# Swapping side chains on a minibinder for DinB

The target is damage-inducible protein DinB from Bacteroidota.

Target sequence: MTKIYRQGASGALLDEYERAIIDLQDTISDISETELIKIVDNQTSDSSCRSIQTILSHVVCSGYAYAIYIRRFKGETINFRDEIFHTSIQDYNNHLNDSFNFMVDSLNGINDNQLEESDNNKKLITSWGQIYDIEQILEHAIVHVLRHRRQIEKYKIIVRQ

Starting binder: MTKEEAREILNAHLEEFKEKVAKGLFSSGQQMDFVWDAVQSVADDMLEEILEFLKEIVKVVPG

Computed backbone of the complex, before any changes:
């Protein structure tokens, strides 16, 4: 089956985001429920980095957060979501898909000429102190998944020792 | 709005944030809503003051 490419600059970013999500889902496909919850790093101050479970919950929650920043930029009244912990890989796969589809829906009505903004006063300011236009939020969303996939690959090695 | 006024407003929000985090009164979504609202409470050209505020927020809630 031939892959269908999305159109435009936003379509290209969404195609890469979808690829990143699928690659993460492949990486976690062989993780058991015992491996999922095993504490790997109990010395970290970052509670999202203690186990594969906490990393995945962080990835899902962050995926929604990036889309909610875009929705708030469009003027939508919407609350940020709470981090939710699951005990099965299937639940994480489903929520990864849902967070991606939520991002797709959040870009409805945004044309490619709205992706970039040169005036820092009109950009999105994230809770971690980054000043982004919509293109940079999408790029960050992609890289965030890639970084945590790499982290999970390392944690898989540790839990299987 | 002056830079001093923005700083006073953001510092008040920061103290409230620290108190609520210490008391376990925030879910993760509520933390993000609070931070968003705090940033929106000052003029959008107060970037330096906003970035300093966010730097302090990150110290309280790492990750």
């Amino acid at each position: 089956m031939t892959k269908i490419y999305r159109q435009g600059a936003s379509g290209a970013l969404l195609d890469e985001y979808e690829r990143a999500i699928i690659d993460l889902q492949d990486t976690i496909s062989d993780i058991s429920e015992t491996e999922l919850i095993k504490i790997v790093d109990n010395q970290t101050s970052d509670s999202s980095c203690r186990s594969i479970q906490t990393i995945l919950s962080h990835v899902v929650c962050s995926g929604y957060a990036y889309a909610i920043y875009i929705r708030r930029f469009k003027g939508e009244t919407i609350n940020f979501r709470d981090e939710i912990f699951h005990t099965s890989i299937q639940d994480y796969n489903n929520h990864l898909n849902d967070s991606f589809n939520f991002m797709v829906d959040s870009l409805n009505g945004i044309n490619d000429n709205q992706l970039e903004e040169s005036d820092n006063n009109k950009k999105l300011i994230t809770s971690w102190g980054q000043i982004y236009d919509i293109e940079q939020i999408l790029e960050h969303a992609i890289v965030h998944v890639l970084r945590h996939r790499r982290q999970i690959e390392k944690y898989k090695i540790i839990v299987r020792q | 709005m002056t830079k001093e006024e923005a700083r006073e407003i953001l510092n008040a929000h920061l103290e409230e944030f620290k108190e609520k985090v210490a008391k376990g009164l925030f879910s993760s979504g509520q933390q993000m809503d609070f931070v968003w609202d705090a940033v929106q409470s000052v003029a959008d050209d107060m970037l330096e003051e906003i970035l300093e505020f966010l730097k302090e927020i990150v110290k309280v809630v790492p990750g």

Every structure and binding outcome here comes from a computed prediction of the interface, not from a measurement.

## Step 1: p.Gly63Phe

The binder's last residue, Gly63, sits in a loop and only grazes target Asp46. What happens when it gains an aromatic ring?

Prediction: The variant is expected to be a stronger binder and becomes the parent, the design on which further swaps are made. Phe63 rests against target Ser127 and Trp128, probably burying surface that glycine cannot cover.

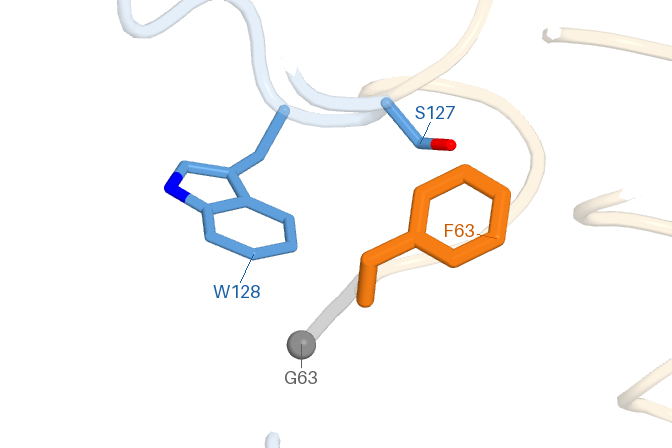
The p.Gly63Phe swap by target Ser127 and Trp128, with the old binder laid onto the new pose (old residue gray, new orange, target blue). In every panel, a dashed line is a polar contact in that particular model; the discussion ignores those that don't recur across predictions.

## Step 2: p.Leu51Ile

Leu51, in binder helix 3, lies against target Gly129 and Ile131. How does its isomer compare?

Prediction: Isoleucine ranks lower, so leucine stays. The contact partners are unchanged and do not explain the drop, though branching closer to the backbone may suit the helix less well.

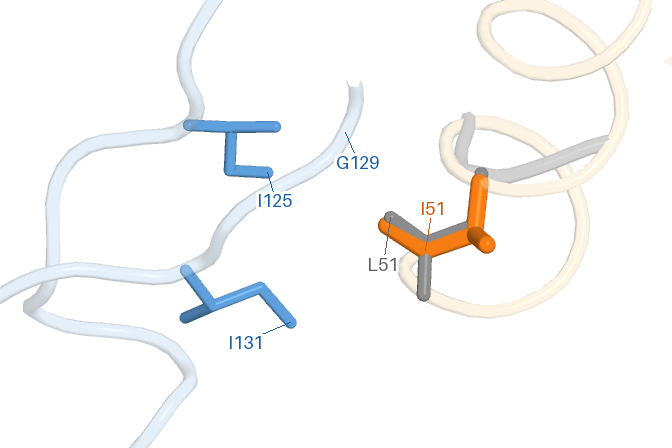
The p.Leu51Ile swap beside target Ile125, Gly129 and Ile131.

## Step 3: p.Gly29His

In binder helix 2, the backbone of Gly29 hydrogen-bonds to target Asp82. What does histidine do here?

Prediction: The swap is computed to be highly unfavorable and is dropped. No reliable binding pose emerges. One plausible reason is that the ring prevents the close approach that the backbone bond needs.

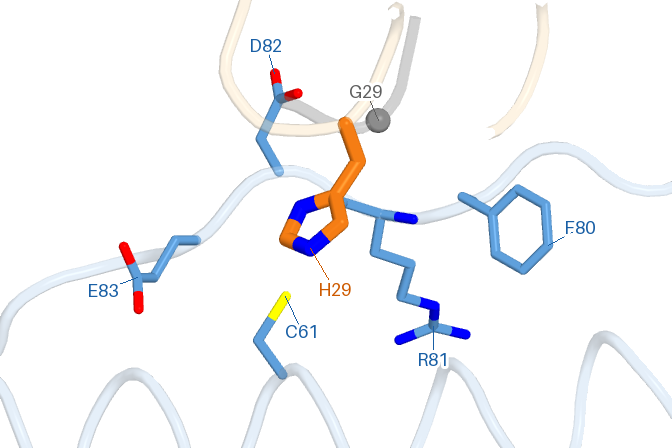
The p.Gly29His swap near target Cys61, Phe80 and Asp82.

## Step 4: p.Gly29Met

Methionine is unbranched and more flexible than histidine. How does it fare in place of binder Gly29, the backbone partner of target Asp82?

Prediction: It underperforms badly in silico, and glycine remains. Again the binder cannot be placed with confidence, which suggests that flexibility does not make up for a lack of room.

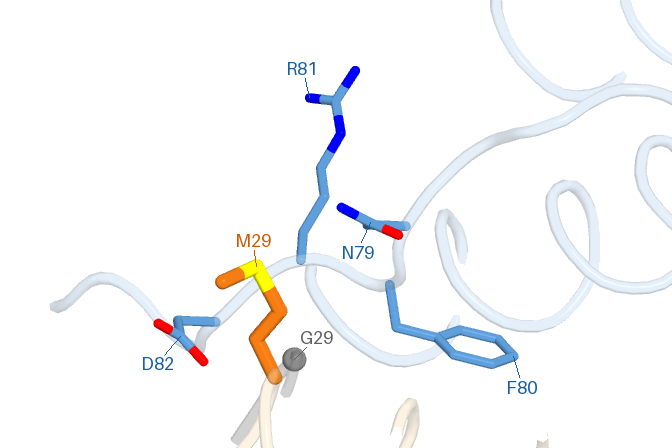
The p.Gly29Met swap near target Phe80, Arg81 and Asp82.

## Step 5: p.Ser28His

Next door in binder helix 2, Ser28 hydrogen-bonds to the backbone of target Glu83. What if it becomes histidine?

Prediction: The variant ranks about level with the parent, which is retained. His28 loses the bond and only brushes target Cys61, Arg81 and Asp82, so serine's bond appears dispensable.

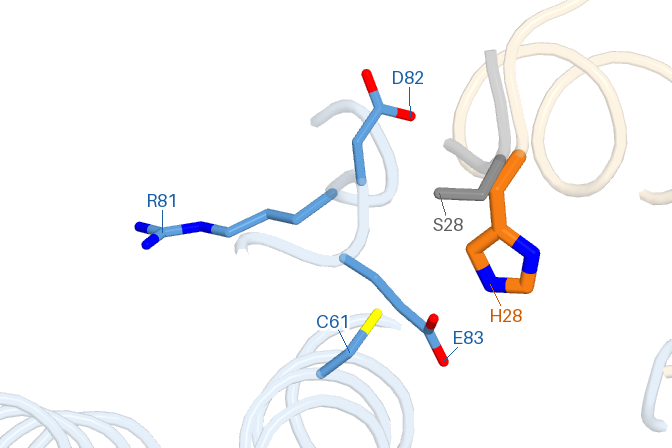
The p.Ser28His swap with target Cys61, Arg81, Asp82 and Glu83.

## Step 6: p.Asp45Pro and p.Ile57Val

Binder loop residue Asp45 lightly touches target Asn121, while Ile57 in helix 3 skims target Ser127. What follows when they become proline and valine, respectively?

Prediction: This design is expected to be a much weaker binder and is set aside. Pro45 has no stable target contact, and Val57 still skims Ser127. Proline might distort the loop, or valine might support the helix poorly, but the effects cannot be separated.

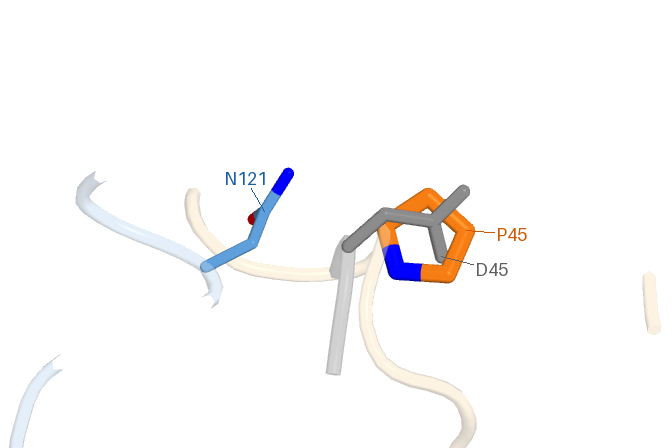
The p.Asp45Pro swap near target Asn121.

## Step 7: p.Asp45Leu

Binder Asp45, with its faint contact to target Asn121, now changes alone. How does nonpolar leucine compare?

Prediction: Leucine ranks lower, so aspartate is kept. Leu45 actually sits more snugly against Asn121, a reminder that added contact need not help. The loop may prefer a small polar residue that interacts well with water.

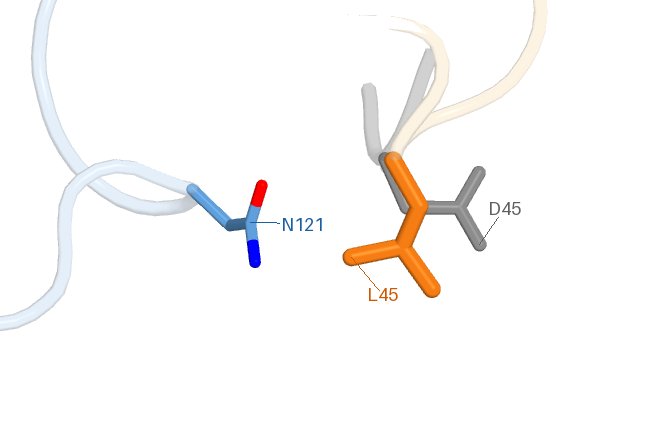
The p.Asp45Leu swap beside target Asn121.

## Step 8: p.Val58Asn

Val58, in binder helix 3, leans on target Trp128. What comes of putting a polar amide there?

Prediction: The variant outperforms the parent in silico and replaces it. Asn58 trades the Trp128 contact for a hydrogen bond to the backbone of target Ser127. Satisfying that backbone group is probably worth more than valine's packing.

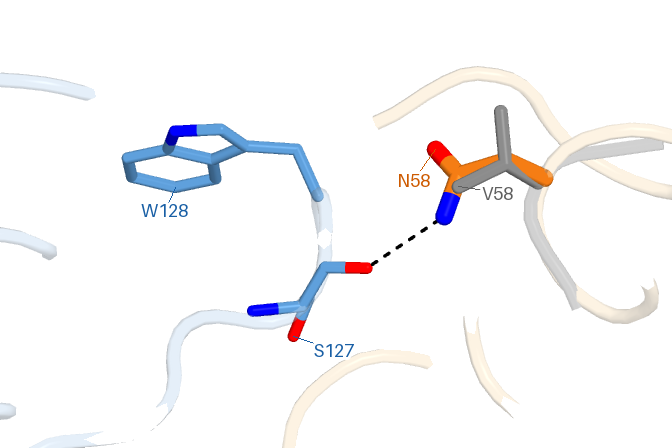
The p.Val58Asn swap with target Ser127 and Trp128.

## Step 9: p.Asn58Lys

Binder Asn58 now bonds to the backbone of target Ser127. What happens with lysine, which is longer and positively charged?

Prediction: Lysine ranks far lower, and Asn58 stays. The model finds no dependable pose. The site seems to call for a compact side chain, and lysine may overshoot the backbone or bring charge into a confined space.

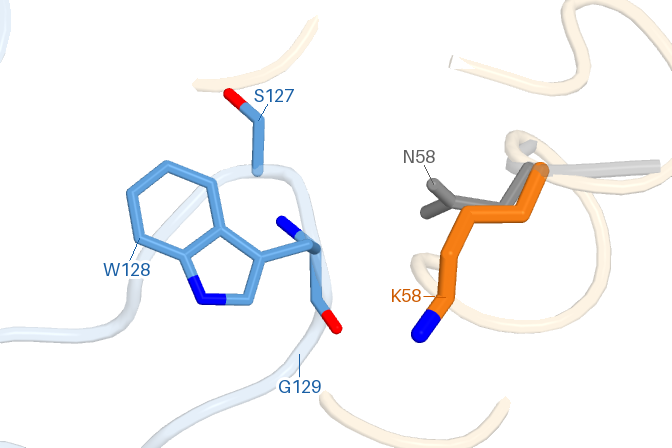
The p.Asn58Lys variant laid onto the earlier design's pose, by target Ser127, Trp128 and Gly129.

## Step 10: p.Phe63Asn

The binder's terminal Phe63 covers target Ser127 and Trp128. How does asparagine do at this position?

Prediction: The change is computed to be unfavorable and is not kept. Asn63 makes no lasting contact with the target, supporting the idea that the ring holds this end of the binder in place.

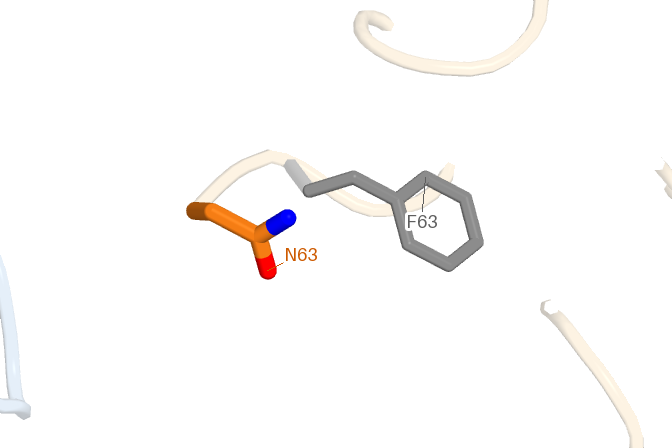
The p.Phe63Asn swap, with the old binder laid onto the new pose and no target residue close enough to draw.

## Step 11: p.Asp44Pro

Asp44, in the loop between binder helices 2 and 3, just reaches target Asn121. What is the effect of proline here?

Prediction: The result is expected to be a stronger binder and becomes the parent. Pro44 touches Asn121 just as lightly, so contacts do not explain the gain. Proline restricts backbone motion and may steady the loop in a useful shape.

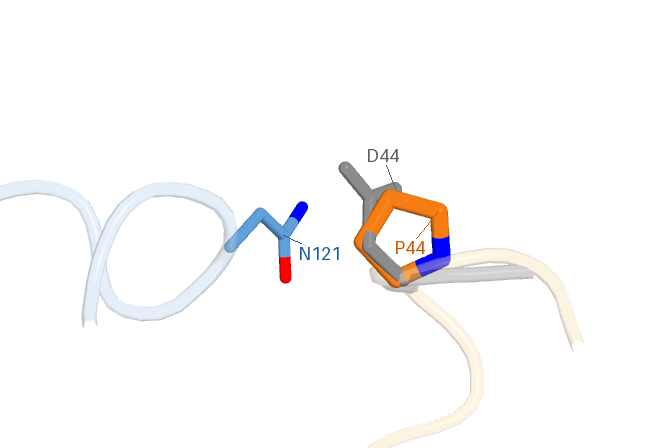
The p.Asp44Pro swap near target Asn121.

## Step 12: p.Ser28Lys

Binder Ser28 still hydrogen-bonds to the backbone of target Glu83. What does a positive charge do beside this acidic stretch?

Prediction: The swap is computed to be roughly neutral, and the parent stands. Lys28 gives up the bond and merely grazes target Asp82, forming no salt bridge. As with histidine, the position seems tolerant.

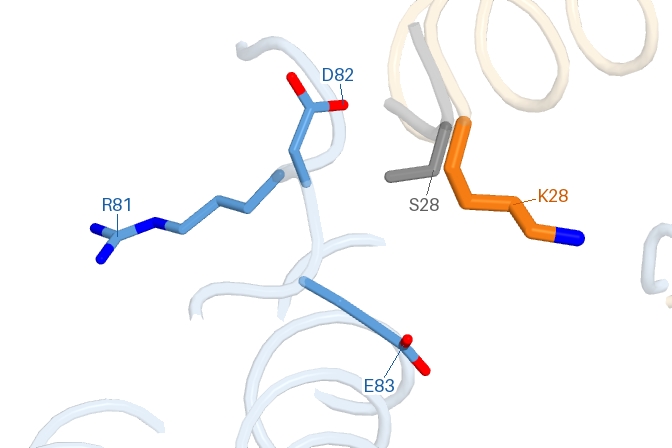
The p.Ser28Lys swap with target Arg81, Asp82 and Glu83.

## Step 13: p.Phe63Tyr

Binder Phe63 lies against target Ser127 and Trp128. What if its ring gains a hydroxyl?

Prediction: Tyrosine underperforms in silico, leaving phenylalanine in place. Tyr63 keeps the Trp128 contact and hydrogen-bonds to target Tyr66, but no longer packs against Ser127. The new bond may not repay the lost packing and the cost of stripping water from the hydroxyl.

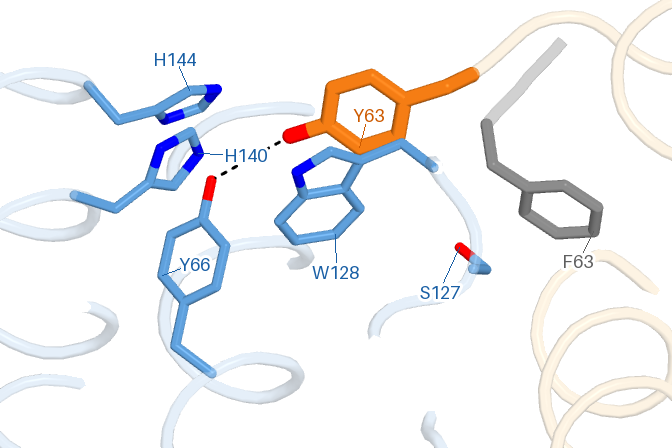
The p.Phe63Tyr swap among target Tyr66, Ser127, Trp128, His140 and His144.

## Step 14: p.Pro44His and p.Leu54Thr

Pro44 in the binder loop brushes target Asn121, and Leu54 in helix 3 rests on target Ser127 and Gly129. How do histidine and threonine fare in their places?

Prediction: The pair ranks lower and is discarded. His44 packs against Asn121 and binder Leu47 gains contact with target Ile125, while Thr54 keeps Gly129 but loses Ser127. A looser loop, reduced nonpolar coverage or both could be responsible.

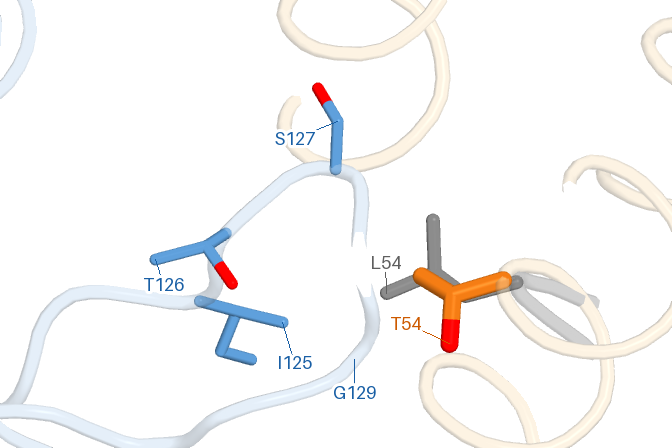
The p.Leu54Thr swap by target Ile125, Thr126, Ser127 and Gly129.

## Step 15: p.Ser28Lys and p.Ile50Lys

Binder Ser28 bonds to the backbone of target Glu83, and Ile50 in helix 3 sits against target Ile125. What happens when both become lysine?

Prediction: Together the swaps are computed to be favorable, and both carry forward. Lys28 now forms a salt bridge with Glu83, and Lys50 maintains the Ile125 contact, presumably through its hydrocarbon stem. Elsewhere, binder Asp37 gains a salt bridge with target Arg72.

Since p.Ser28Lys alone makes little difference to the same parent, the gain appears to need Lys50, either by itself or in concert with Lys28.

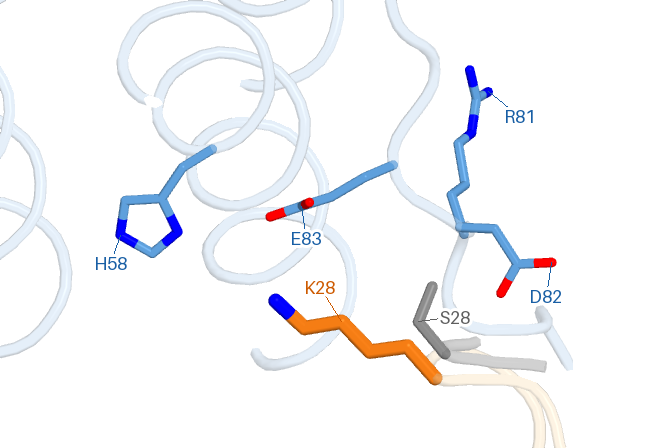
The p.Ser28Lys swap with target His58, Arg81, Asp82 and Glu83.

## Step 16: p.Asp33Glu and p.Trp36Met

In binder helix 2, Asp33 forms a salt bridge with target Arg72, packs against Asn79 and Phe80, and hydrogen-bonds to the Phe80 backbone. Binder Trp36 lies on target Tyr69 and Arg72. What do a longer acid and a slimmer nonpolar side chain do?

Prediction: The variant is expected to be a far weaker binder, so the parent is unchanged. Glu33 retains only the Asn79 contact. Met36 meets target Tyr69, Phe80 and Ser127, while binder Val35 loses its hold on Ser127. Neither new residue engages Arg72, a likely cost, though neither swap can be blamed alone.

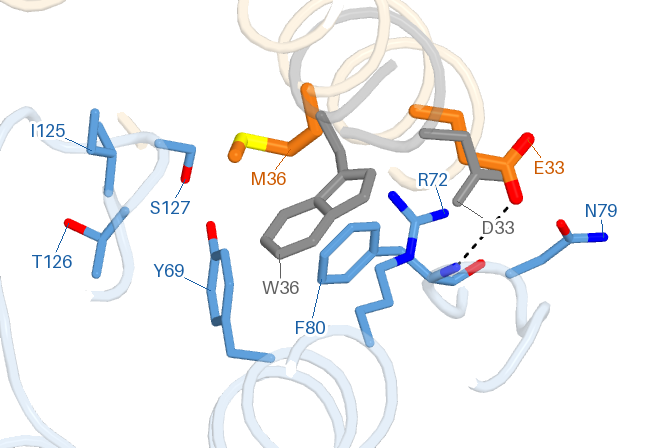
The p.Asp33Glu and p.Trp36Met swaps among target Tyr69, Arg72, Asn79, Phe80 and Ser127.

## Step 17: p.Met32Arg and p.Pro44Lys

Met32 in binder helix 2 nestles against target Tyr69 and Phe80, while loop residue Pro44 skims target Asn121. What if both turn positive?

Prediction: This combination underperforms in silico and is dropped. Arg32 contacts target Ala65 and Phe80 but leaves Tyr69, and Lys44 still only skims Asn121. The aromatic patch may accommodate charge poorly, the loop may miss proline's stiffness, or both.

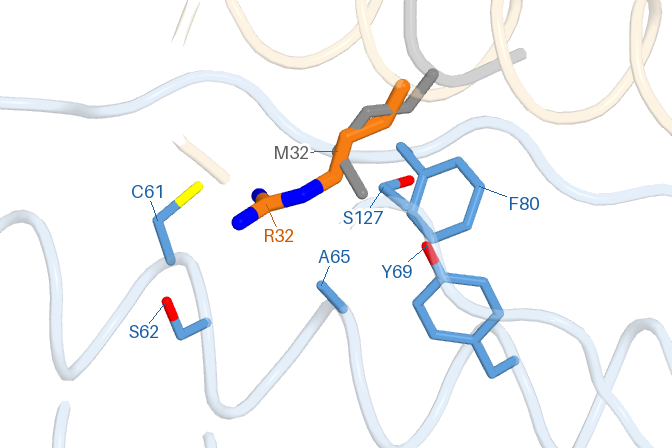
The p.Met32Arg swap near target Ala65, Tyr69 and Phe80.

## Step 18: p.Gly29Phe and p.Trp36Tyr

Binder Gly29 bonds through its backbone to target Asp82, and binder Trp36 covers target Tyr69 and Arg72. How do phenylalanine and tyrosine compare at these positions?

Prediction: The design ranks much lower, and neither swap is kept. Phe29 presses against target Cys61 and the stretch from Phe80 to Glu83, but the backbone bond is gone. Tyr36 preserves tryptophan's partners and adds a hydrogen bond to the Arg72 backbone. The earlier swaps at position 29 make Phe29 the likelier cause, although Tyr36 is not tested alone.

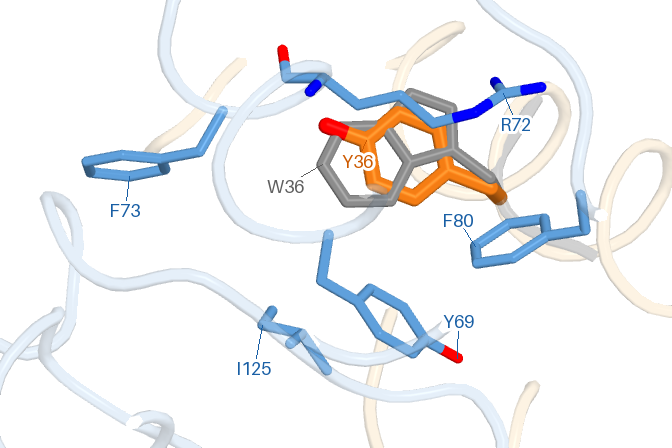
The p.Trp36Tyr swap by target Tyr69, Arg72, Phe73 and Phe80.

## The resulting design

The best design overall comes from step 15 and is expected to be a much stronger binder than the start, with a confidently predicted interface. It carries p.Ser28Lys, p.Asp44Pro, p.Ile50Lys, p.Val58Asn and p.Gly63Phe.

Final binder: MTKEEAREILNAHLEEFKEKVAKGLFSKGQQMDFVWDAVQSVAPDMLEEKLEFLKEINKVVPF

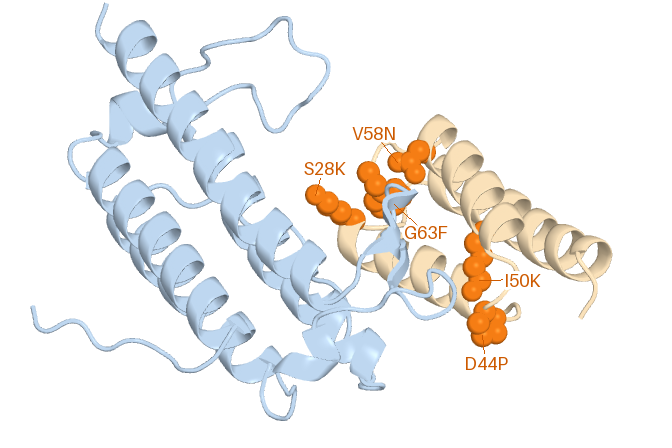
The whole final complex, with the target pale blue, the binder pale orange and side chains that differ from the start as orange spheres.

## What DinB wants from a binder

Along binder helix 2, the predictions favor glycine at position 29, whose backbone joins Ser27 in bonding to target Asp82. They also favor keeping nonpolar Met32 against target Tyr69 and Phe80, the short acid Asp33 between target Arg72 and Phe80, and the broad ring of Trp36 on Tyr69 and Arg72, although the evidence for these three comes from paired swaps. Binder Lys28 and Asp37 add complementary charges, with position 28 fairly permissive.

Binder helix 3 meets the target mainly from Ile125 to Ile131. Here the predictions favor leucine at 51 and probably at 54, a compact hydrogen-bonding amide at 58, and lysine at 50, at least alongside Lys28. In the binder's loops, they favor proline at 44, aspartate at 45 and phenylalanine at 63, where the ring covers target Ser127 and Trp128.

The computed results argue most strongly against bulk at binder position 29, lysine at 58, and the pairs Glu33 with Met36 and Pro45 with Val57. They also disfavor isoleucine at 51 and polar groups at 63. Extra contact alone is a poor guide: Leu45 packs more closely and Tyr63 gains a hydrogen bond, yet each ranks below its parent.